The target was the DUF4828 domain-containing protein of Ligilactobacillus faecis: MKQNGWLNNLSQTLFSHVIKLKKQKAIQVALPSIYIGTWRFTDELSKRKHSLEITPDLHILIDHRELAGQVQILTEKELVFLDGYGYQLRVDAVDGQPISVYDEADNRVYELEHT

The starting binder was a nanobody, numbered sequentially along its chain: QVQLQESGGGLVAAGGSLRLSCAASGNLSSLQNVGWYRQAPGKERELVASILLEGIPSYADSVKGRFTISRDNAKNTVYLAMASLKPEDTAVYYCAARGFTDVIRLNPPPEDMDYWGQGTQVTVSS

In silico complex, binder last:
Amino acid sequence: MKQNGWLNNLSQTLFSHVIKLKKQKAIQVALPSIYIGTWRFTDELSKRKHSLEITPDLHILIDHRELAGQVQILTEKELVFLDGYGYQLRVDAVDGQPISVYDEADNRVYELEHT
Amino acid sequence: QVQLQESGGGLVAAGGSLRLSCAASGNLSSLQNVGWYRQAPGKERELVASILLEGIPSYADSVKGRFTISRDNAKNTVYLAMASLKPEDTAVYYCAARGFTDVIRLNPPPEDMDYWGQGTQVTVSS
Repeated sequence: MKQNGWLNNLSQTLFSHVIKLKKQKAIQVALPSIYIGTWRFTDELSKRKHSLEITPDLHILIDHRELAGQVQILTEKELVFLDGYGYQLRVDAVDGQPISVYDEADNRVYELEHT
Repeated sequence: QVQLQESGGGLVAAGGSLRLSCAASGNLSSLQNVGWYRQAPGKERELVASILLEGIPSYADSVKGRFTISRDNAKNTVYLAMASLKPEDTAVYYCAARGFTDVIRLNPPPEDMDYWGQGTQVTVSS
């Protein structure tokens, strides 16, 4: 008795779901680390350099000053922060590396350099 | 399938404290978020506090500094410690949880949540 086909298929389906859940959990645990760190960017109009820091508890600092607001969304492609006035700050990532930040308040994109 | 059961609600005087507990039947480690929501009569259900698997908490502005969400993985339980309670905190409090997705929301709206408890009443007298 092959059990056989139906029971085997159910068991393999349950195993596949366990593997999928373990992978999704690992991705979620790793997602904040994509964005945690210190970066620099340049305002091309003023030529001034600025710092961006994202802490392990997901606070955001620009030039060592904490922004009022809260991170709302994290994915492998972006971190979305909503400030106290309702404007978004969006950090975009490619291949696990932040590359730019969009500031909705001034409608500008800044390129990030890892420090 | 996860089942959630709240406890710890009751009647308390203004300025008082309560601790709510949310016991999960499944493994808390299989959940992306666990949160507390509340609903007063005639109002929509609203987020109170949420905690990620990694332990990162998020709070509604109305409860910041007064409420603390925490998790105890050994007991498979999430807690909401409520201090400095006000009559406006009177509501049914619900525990809710969301399974893993590739999108983490730190302040998930009620419609994002996959599992709900039955609710526990908190009444704060003036």

All structures and effects described here were obtained by computation rather than by experiment.

Round 1 changed I to L at position 104 and R to S at position 105, both in the binder's CDR3. In this variant, predicted recognition of the target was far poorer than in the starting design, which remained the current lead. I104 had rested against target Q28, L31 and L74, sharing a backbone hydrogen bond with L74, while R105 lay against target I73. The variant had no reliable pose. Its fit along this target strand may have suffered, but neither mutation could be blamed alone.

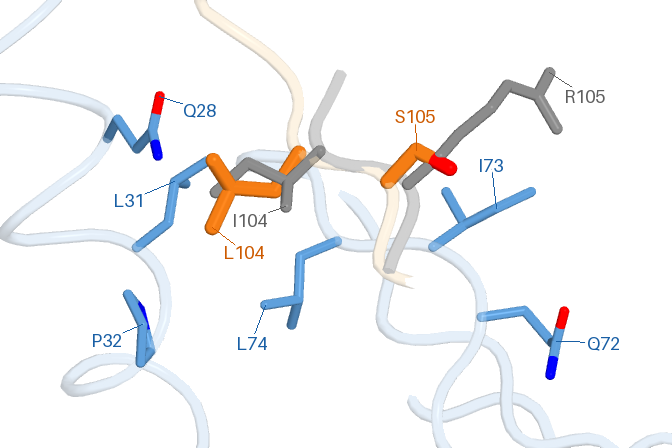
I to L at position 104 and R to S at position 105, overlaid on the earlier pose near target L31, I73 and L74, with old side chains gray, new ones orange and target residues blue. Dashes in these pictures mark polar contacts in a single prediction; a bond that most other predictions lack is treated as absent in the text.

Round 2 changed L to R at position 52 and Y to F at position 59, in CDR2. In summary, the prediction was a large setback. L52 had only grazed target Q28, and Y59 target Q70, and the variant could not be placed with confidence. Such faint contacts did not explain the loss.

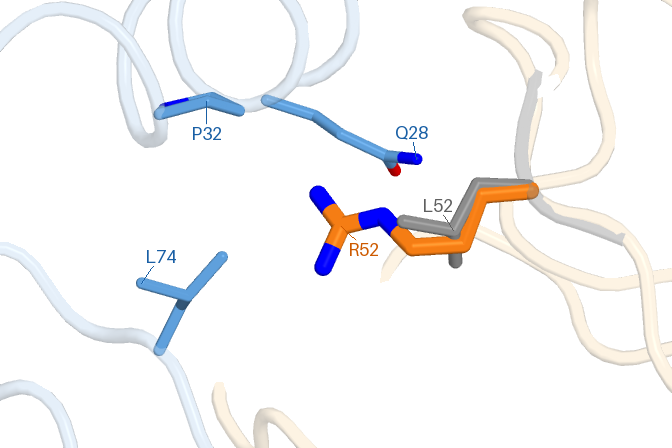
L to R at position 52, overlaid on the earlier pose near target Q28, P32 and L74.

Round 3 changed N to K at position 107, in CDR3. What happened to predicted binding was that it went down. N107 had formed a hydrogen bond with target Q70, whereas the lysine variant's pose was uncertain. A long, charged side chain may have been a poorer partner for that glutamine than a neutral amide, which can both donate and accept hydrogen bonds.

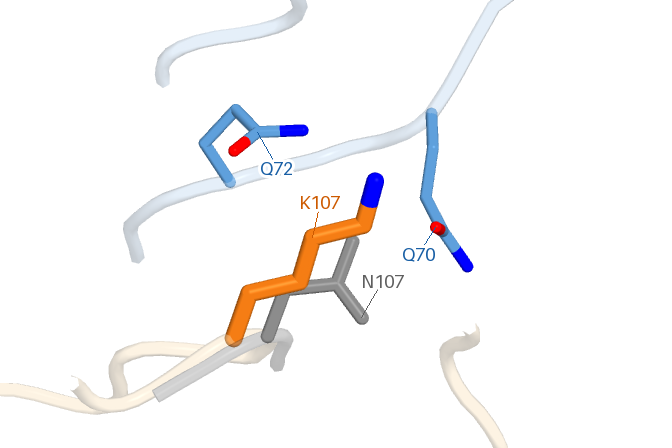
N to K at position 107, beside target Q70 and Q72.

Round 4 combined I to Y at position 56, in CDR2, with F to R at position 100, in CDR3. Predicted affinity was diminished versus the current lead. I56 had made a nonpolar contact with target L58, and F100 had lain against target loop residues Q24, K25 and Q28. Both hydrophobic side chains gave way to more polar ones, but no dependable pose emerged to show which mattered.

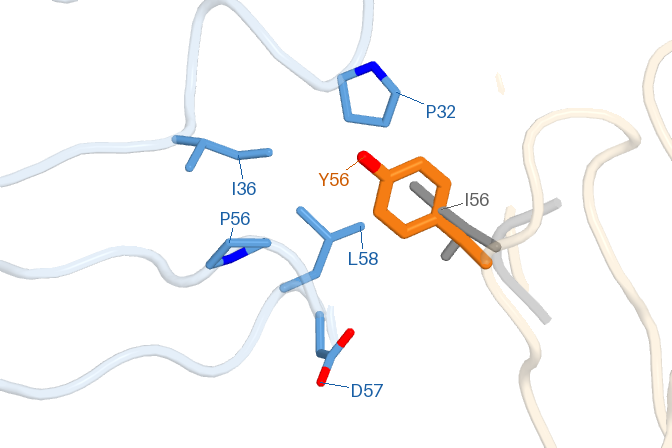
I to Y at position 56, near target P32, D57 and L58.

Round 5 changed L to I at position 106, in CDR3. With this mutation applied, binding was expected to go down. Both residues shared a backbone hydrogen bond with target Q72, but leucine touched target L58 and V71, while isoleucine touched V71, Q72 and L74. Elsewhere, binder T101 gained a backbone hydrogen bond to target Q28, and binder Q32 stopped packing against it. Branching closer to the backbone may have cost the side chain its reach to L58.

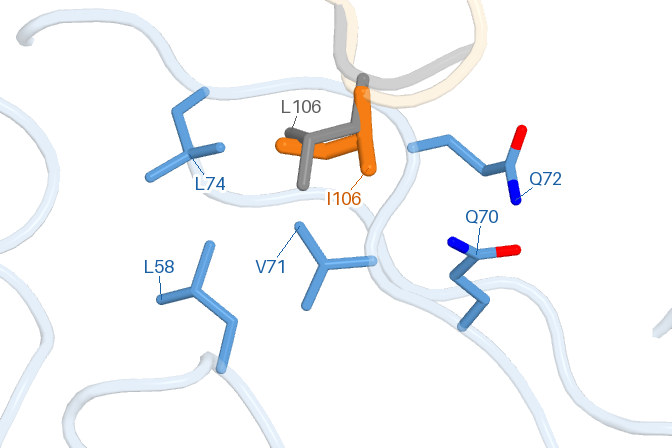
L to I at position 106, among target L58, V71, Q72 and L74.

Round 6 changed F to W at position 100 and V to Y at position 103, in CDR3. In comparison to the current lead, this binder showed a large loss of predicted affinity. F100 had met target Q24, K25 and Q28, and V103 had met target T75. The variant lacked a credible pose, perhaps because one or both enlarged side chains crowded these target loops.

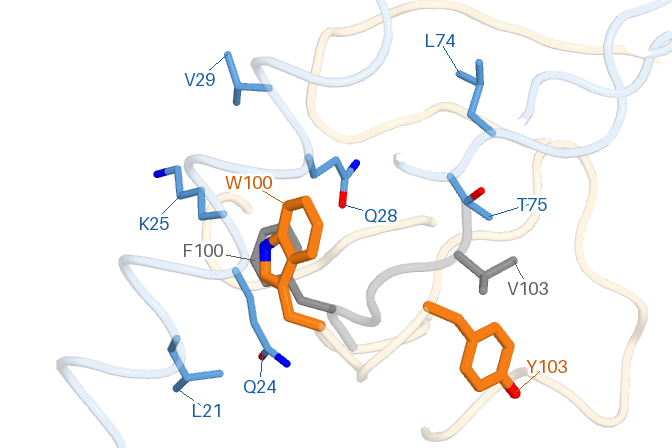
F to W at position 100 and V to Y at position 103, overlaid on the earlier pose near target Q24, K25, Q28 and T75.

Round 7 changed I to M at position 56. In this variant, modelled recognition was poorer than in the current lead. Methionine touched target L58 just as isoleucine had, so the contacts did not account for the difference. The stiffer, branched isoleucine may simply have paid less to hold still against that leucine.

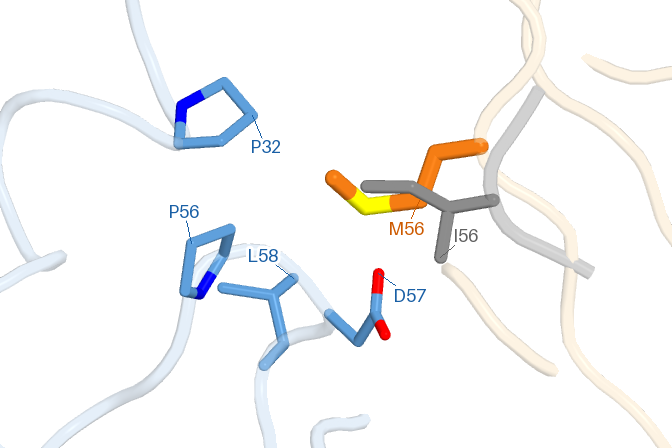
I to M at position 56, near target P32 and L58.

Round 8 changed L to W at position 106. The computed result amounted to a severe setback. Leucine had fitted against target L58 and V71 while its backbone bonded to target Q72, but the tryptophan variant could not be reliably positioned. Together with round 5, this suggested a site selective for shape, where hydrophobicity alone was not enough.

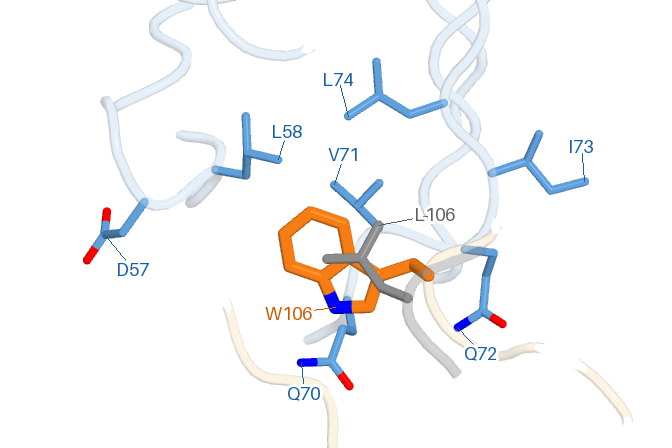
L to W at position 106, near target L58, V71 and Q72.

Round 9 paired L to S at position 53, in CDR2, with F to R at position 100. Predicted binding stayed about where it was, and the current lead was kept. Neither new residue held a steady contact, whereas L53 had touched target K25 and F100 target Q24, K25 and Q28. Binder Q32 also lost packing and a hydrogen bond with target Q28, and binder E54 left target V29. These loop contacts therefore seemed dispensable in this pose, which cast suspicion on the tyrosine in round 4.

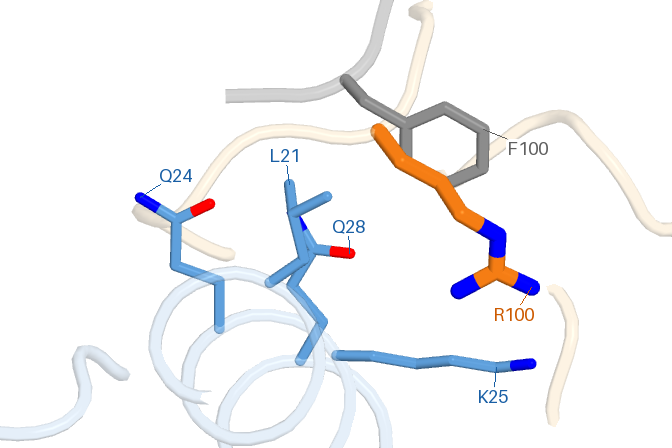
F to R at position 100, near target Q24, K25 and Q28.

Round 10 changed N to Q at position 107. Predicted affinity improved, and the variant became the current lead. Glutamine preserved the hydrogen bond to target Q70, although binder I104 lost its packing against target L74. The extra methylene may have let the amide meet its partner more comfortably, but no new contact explained the gain.

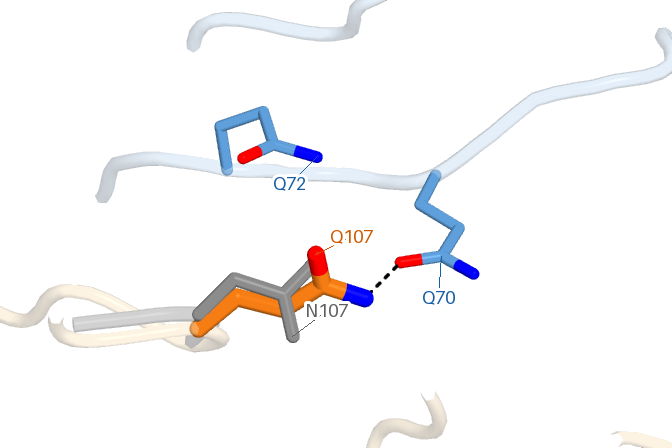
N to Q at position 107, beside target Q70 and Q72.

Round 11 changed R to E at both positions 98 and 105, in CDR3. With these mutations applied, binding was expected to go up, and both were carried forward. R98 had lacked a steady partner, but E98 formed a salt bridge with target K23. E105 only brushed target K23 and Q72, giving up the arginine's contact with target I73.

The pose also shifted. Binder F100 gained a backbone hydrogen bond with target A26, T101 met target K23, and I56 met target D57. Meanwhile, binder Q32 lost its contacts with target Q28, and L53 left target K25. A more acidic CDR3 plausibly suited this lysine-rich target loop, though the two mutations' shares could not be separated.

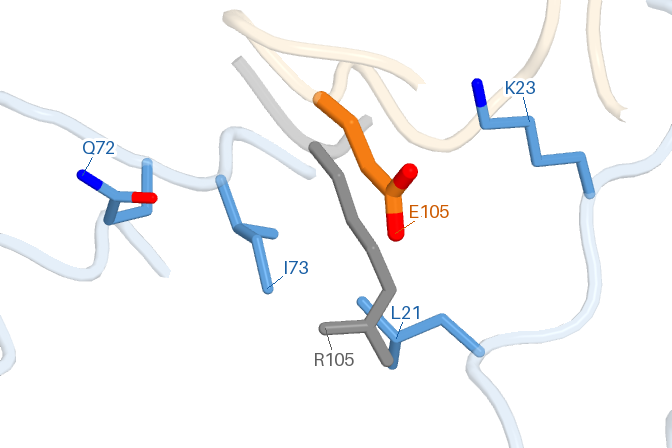
R to E at position 105, near target K23, Q72 and I73.

Round 12 changed E to D at position 54 and Y to F at position 59, in CDR2. Compared with the current lead, this binder showed a steep loss of computed affinity. E54 had rested on target P32, which the shorter aspartate scarcely reached. F59 gained a backbone hydrogen bond to target Q70, which Y59 had merely skimmed. Lost reach was a plausible cause, but F59 had also appeared in the setback of round 2 and could not be cleared.

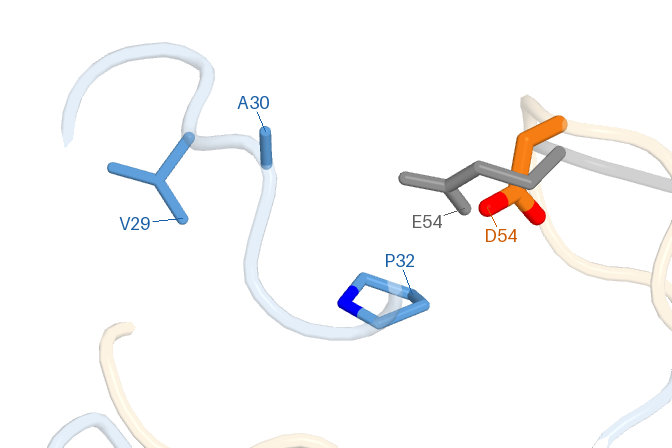
E to D at position 54, near target V29, A30 and P32.

Round 13 changed N to Q at position 33, in CDR1, and Y to L at position 59. Predicted recognition was improved in this variant, which became the current lead. Position 33 had no steady target contact before or after, and L59 was as marginal to target Q70 as the tyrosine had been. The contacts left the gain unexplained, and neither mutation could be credited alone.

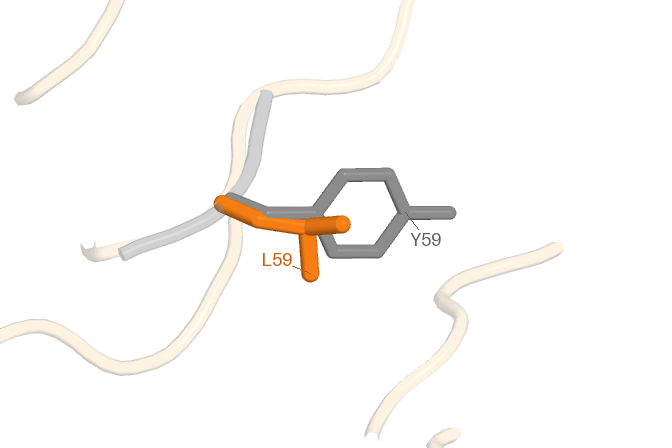
Y to L at position 59, with no target residue close enough to be drawn.

Round 14 changed F to D at position 100. In sum, the prediction was a major setback. F100 had leaned on target Q28 and bonded through its backbone to target A26, whereas aspartate only grazed target K25. The salt bridge from binder E98 to target K23 vanished too, as did the contacts of binder T101 with target K23 and Q24. In the shifted pose, the ring apparently helped to seat this stretch of CDR3, and another negative charge was no substitute.

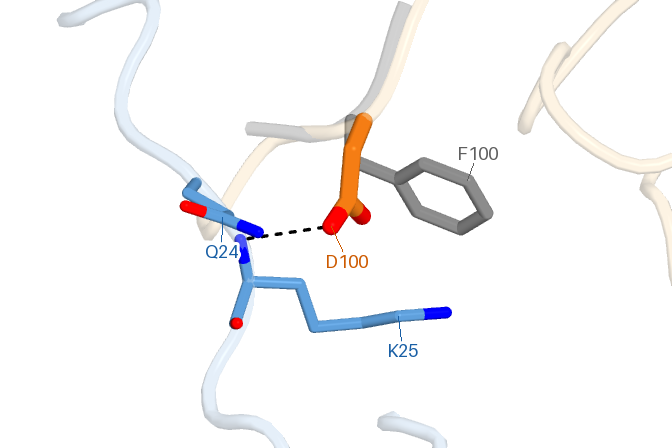
F to D at position 100, near target Q24 and K25, with the old binder overlaid on the new pose.

Round 15 changed L to Y at position 53 and I to F at position 104. Modelled binding went down sharply. L53 had hardly reached target Q28, but I104 had sat against target L31 and L74, with a backbone hydrogen bond to L74. No trustworthy pose was found. As in round 1, a close fit around isoleucine may have been disturbed, although position 104 was never mutated alone.

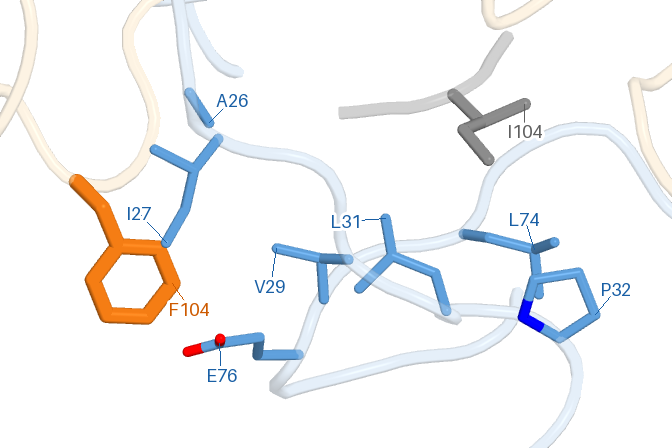
I to F at position 104, overlaid on the earlier pose near target L31 and L74.

Round 16 changed Q to T at position 107. Predicted affinity was roughly retained, and the current lead kept its glutamine. By now Q107 made only glancing contact with target Q70 and Q72, and threonine did the same. With the earlier hydrogen bond gone, this position seemed able to accept a smaller neutral, polar side chain.

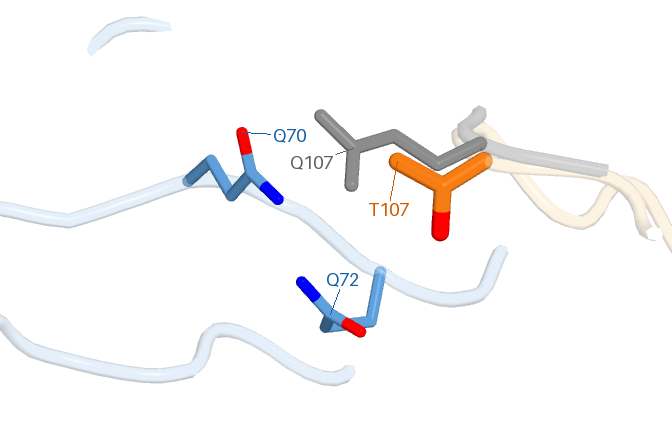
Q to T at position 107, near target Q70 and Q72, with the old binder overlaid on the new pose.

Round 17 changed L to T at position 53 and E to Q at position 98. With these mutations applied, binding was expected to fall steeply. T53 lost the leucine's faint contact with target Q28, and Q98 had no steady contact in place of the salt bridge to target K23. The pose shifted, parting binder F100 from target A26 and Q28, and T101 from target K23. Because glutamine resembles glutamate in size, the missing charge was the likelier cause, though it was not isolated.

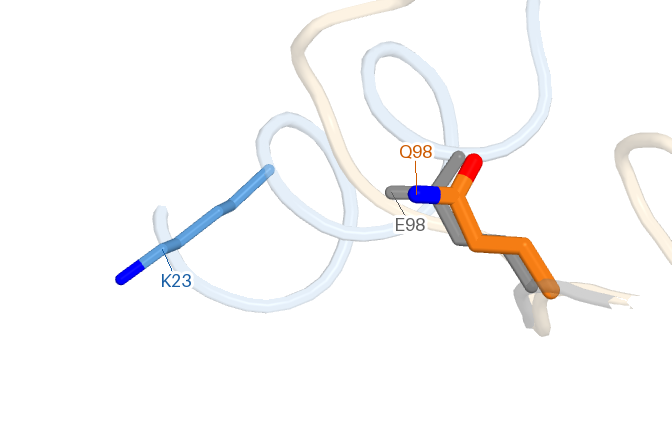
E to Q at position 98, beside target K23.

The best design came from round 13 and was predicted to bind far better than the start. It carried N to Q at positions 33 and 107, Y to L at position 59, and R to E at positions 98 and 105: QVQLQESGGGLVAAGGSLRLSCAASGNLSSLQQVGWYRQAPGKERELVASILLEGIPSLADSVKGRFTISRDNAKNTVYLAMASLKPEDTAVYYCAAEGFTDVIELQPPPEDMDYWGQGTQVTVSS

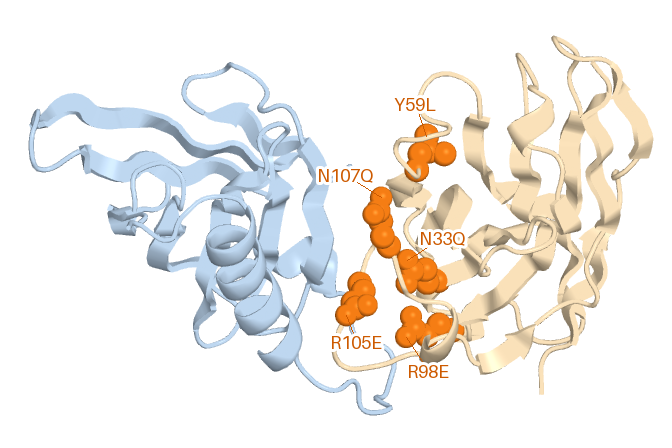
The whole final complex, with the target pale blue, the binder pale orange and side chains that differ from the start as orange spheres.

The predictions favored a binder whose CDR3 gripped both a target strand and a target loop. On the strand, binder I104 and L106 paired backbones with target L74 and Q72 and supplied medium-sized aliphatic side chains, with V103 alongside at target T75. At the loop, acidic binder residues E98 and D112 formed salt bridges with target K23, while aromatic F100 met target A26 and Q28, and T101 and D102 met target Q24. In CDR2, the preferred residues were a branched I56 against target L58 and, less certainly, a long E54 against target P32. Binder position 107 did best with a neutral, polar side chain.

The predictions argued against reshaping or enlarging L106, and against methionine at 56, aspartate at 100 and lysine at 107. On the weaker evidence of paired mutations, they also discouraged replacing I104, adding bulky rings along the interface and removing the negative charge at position 98.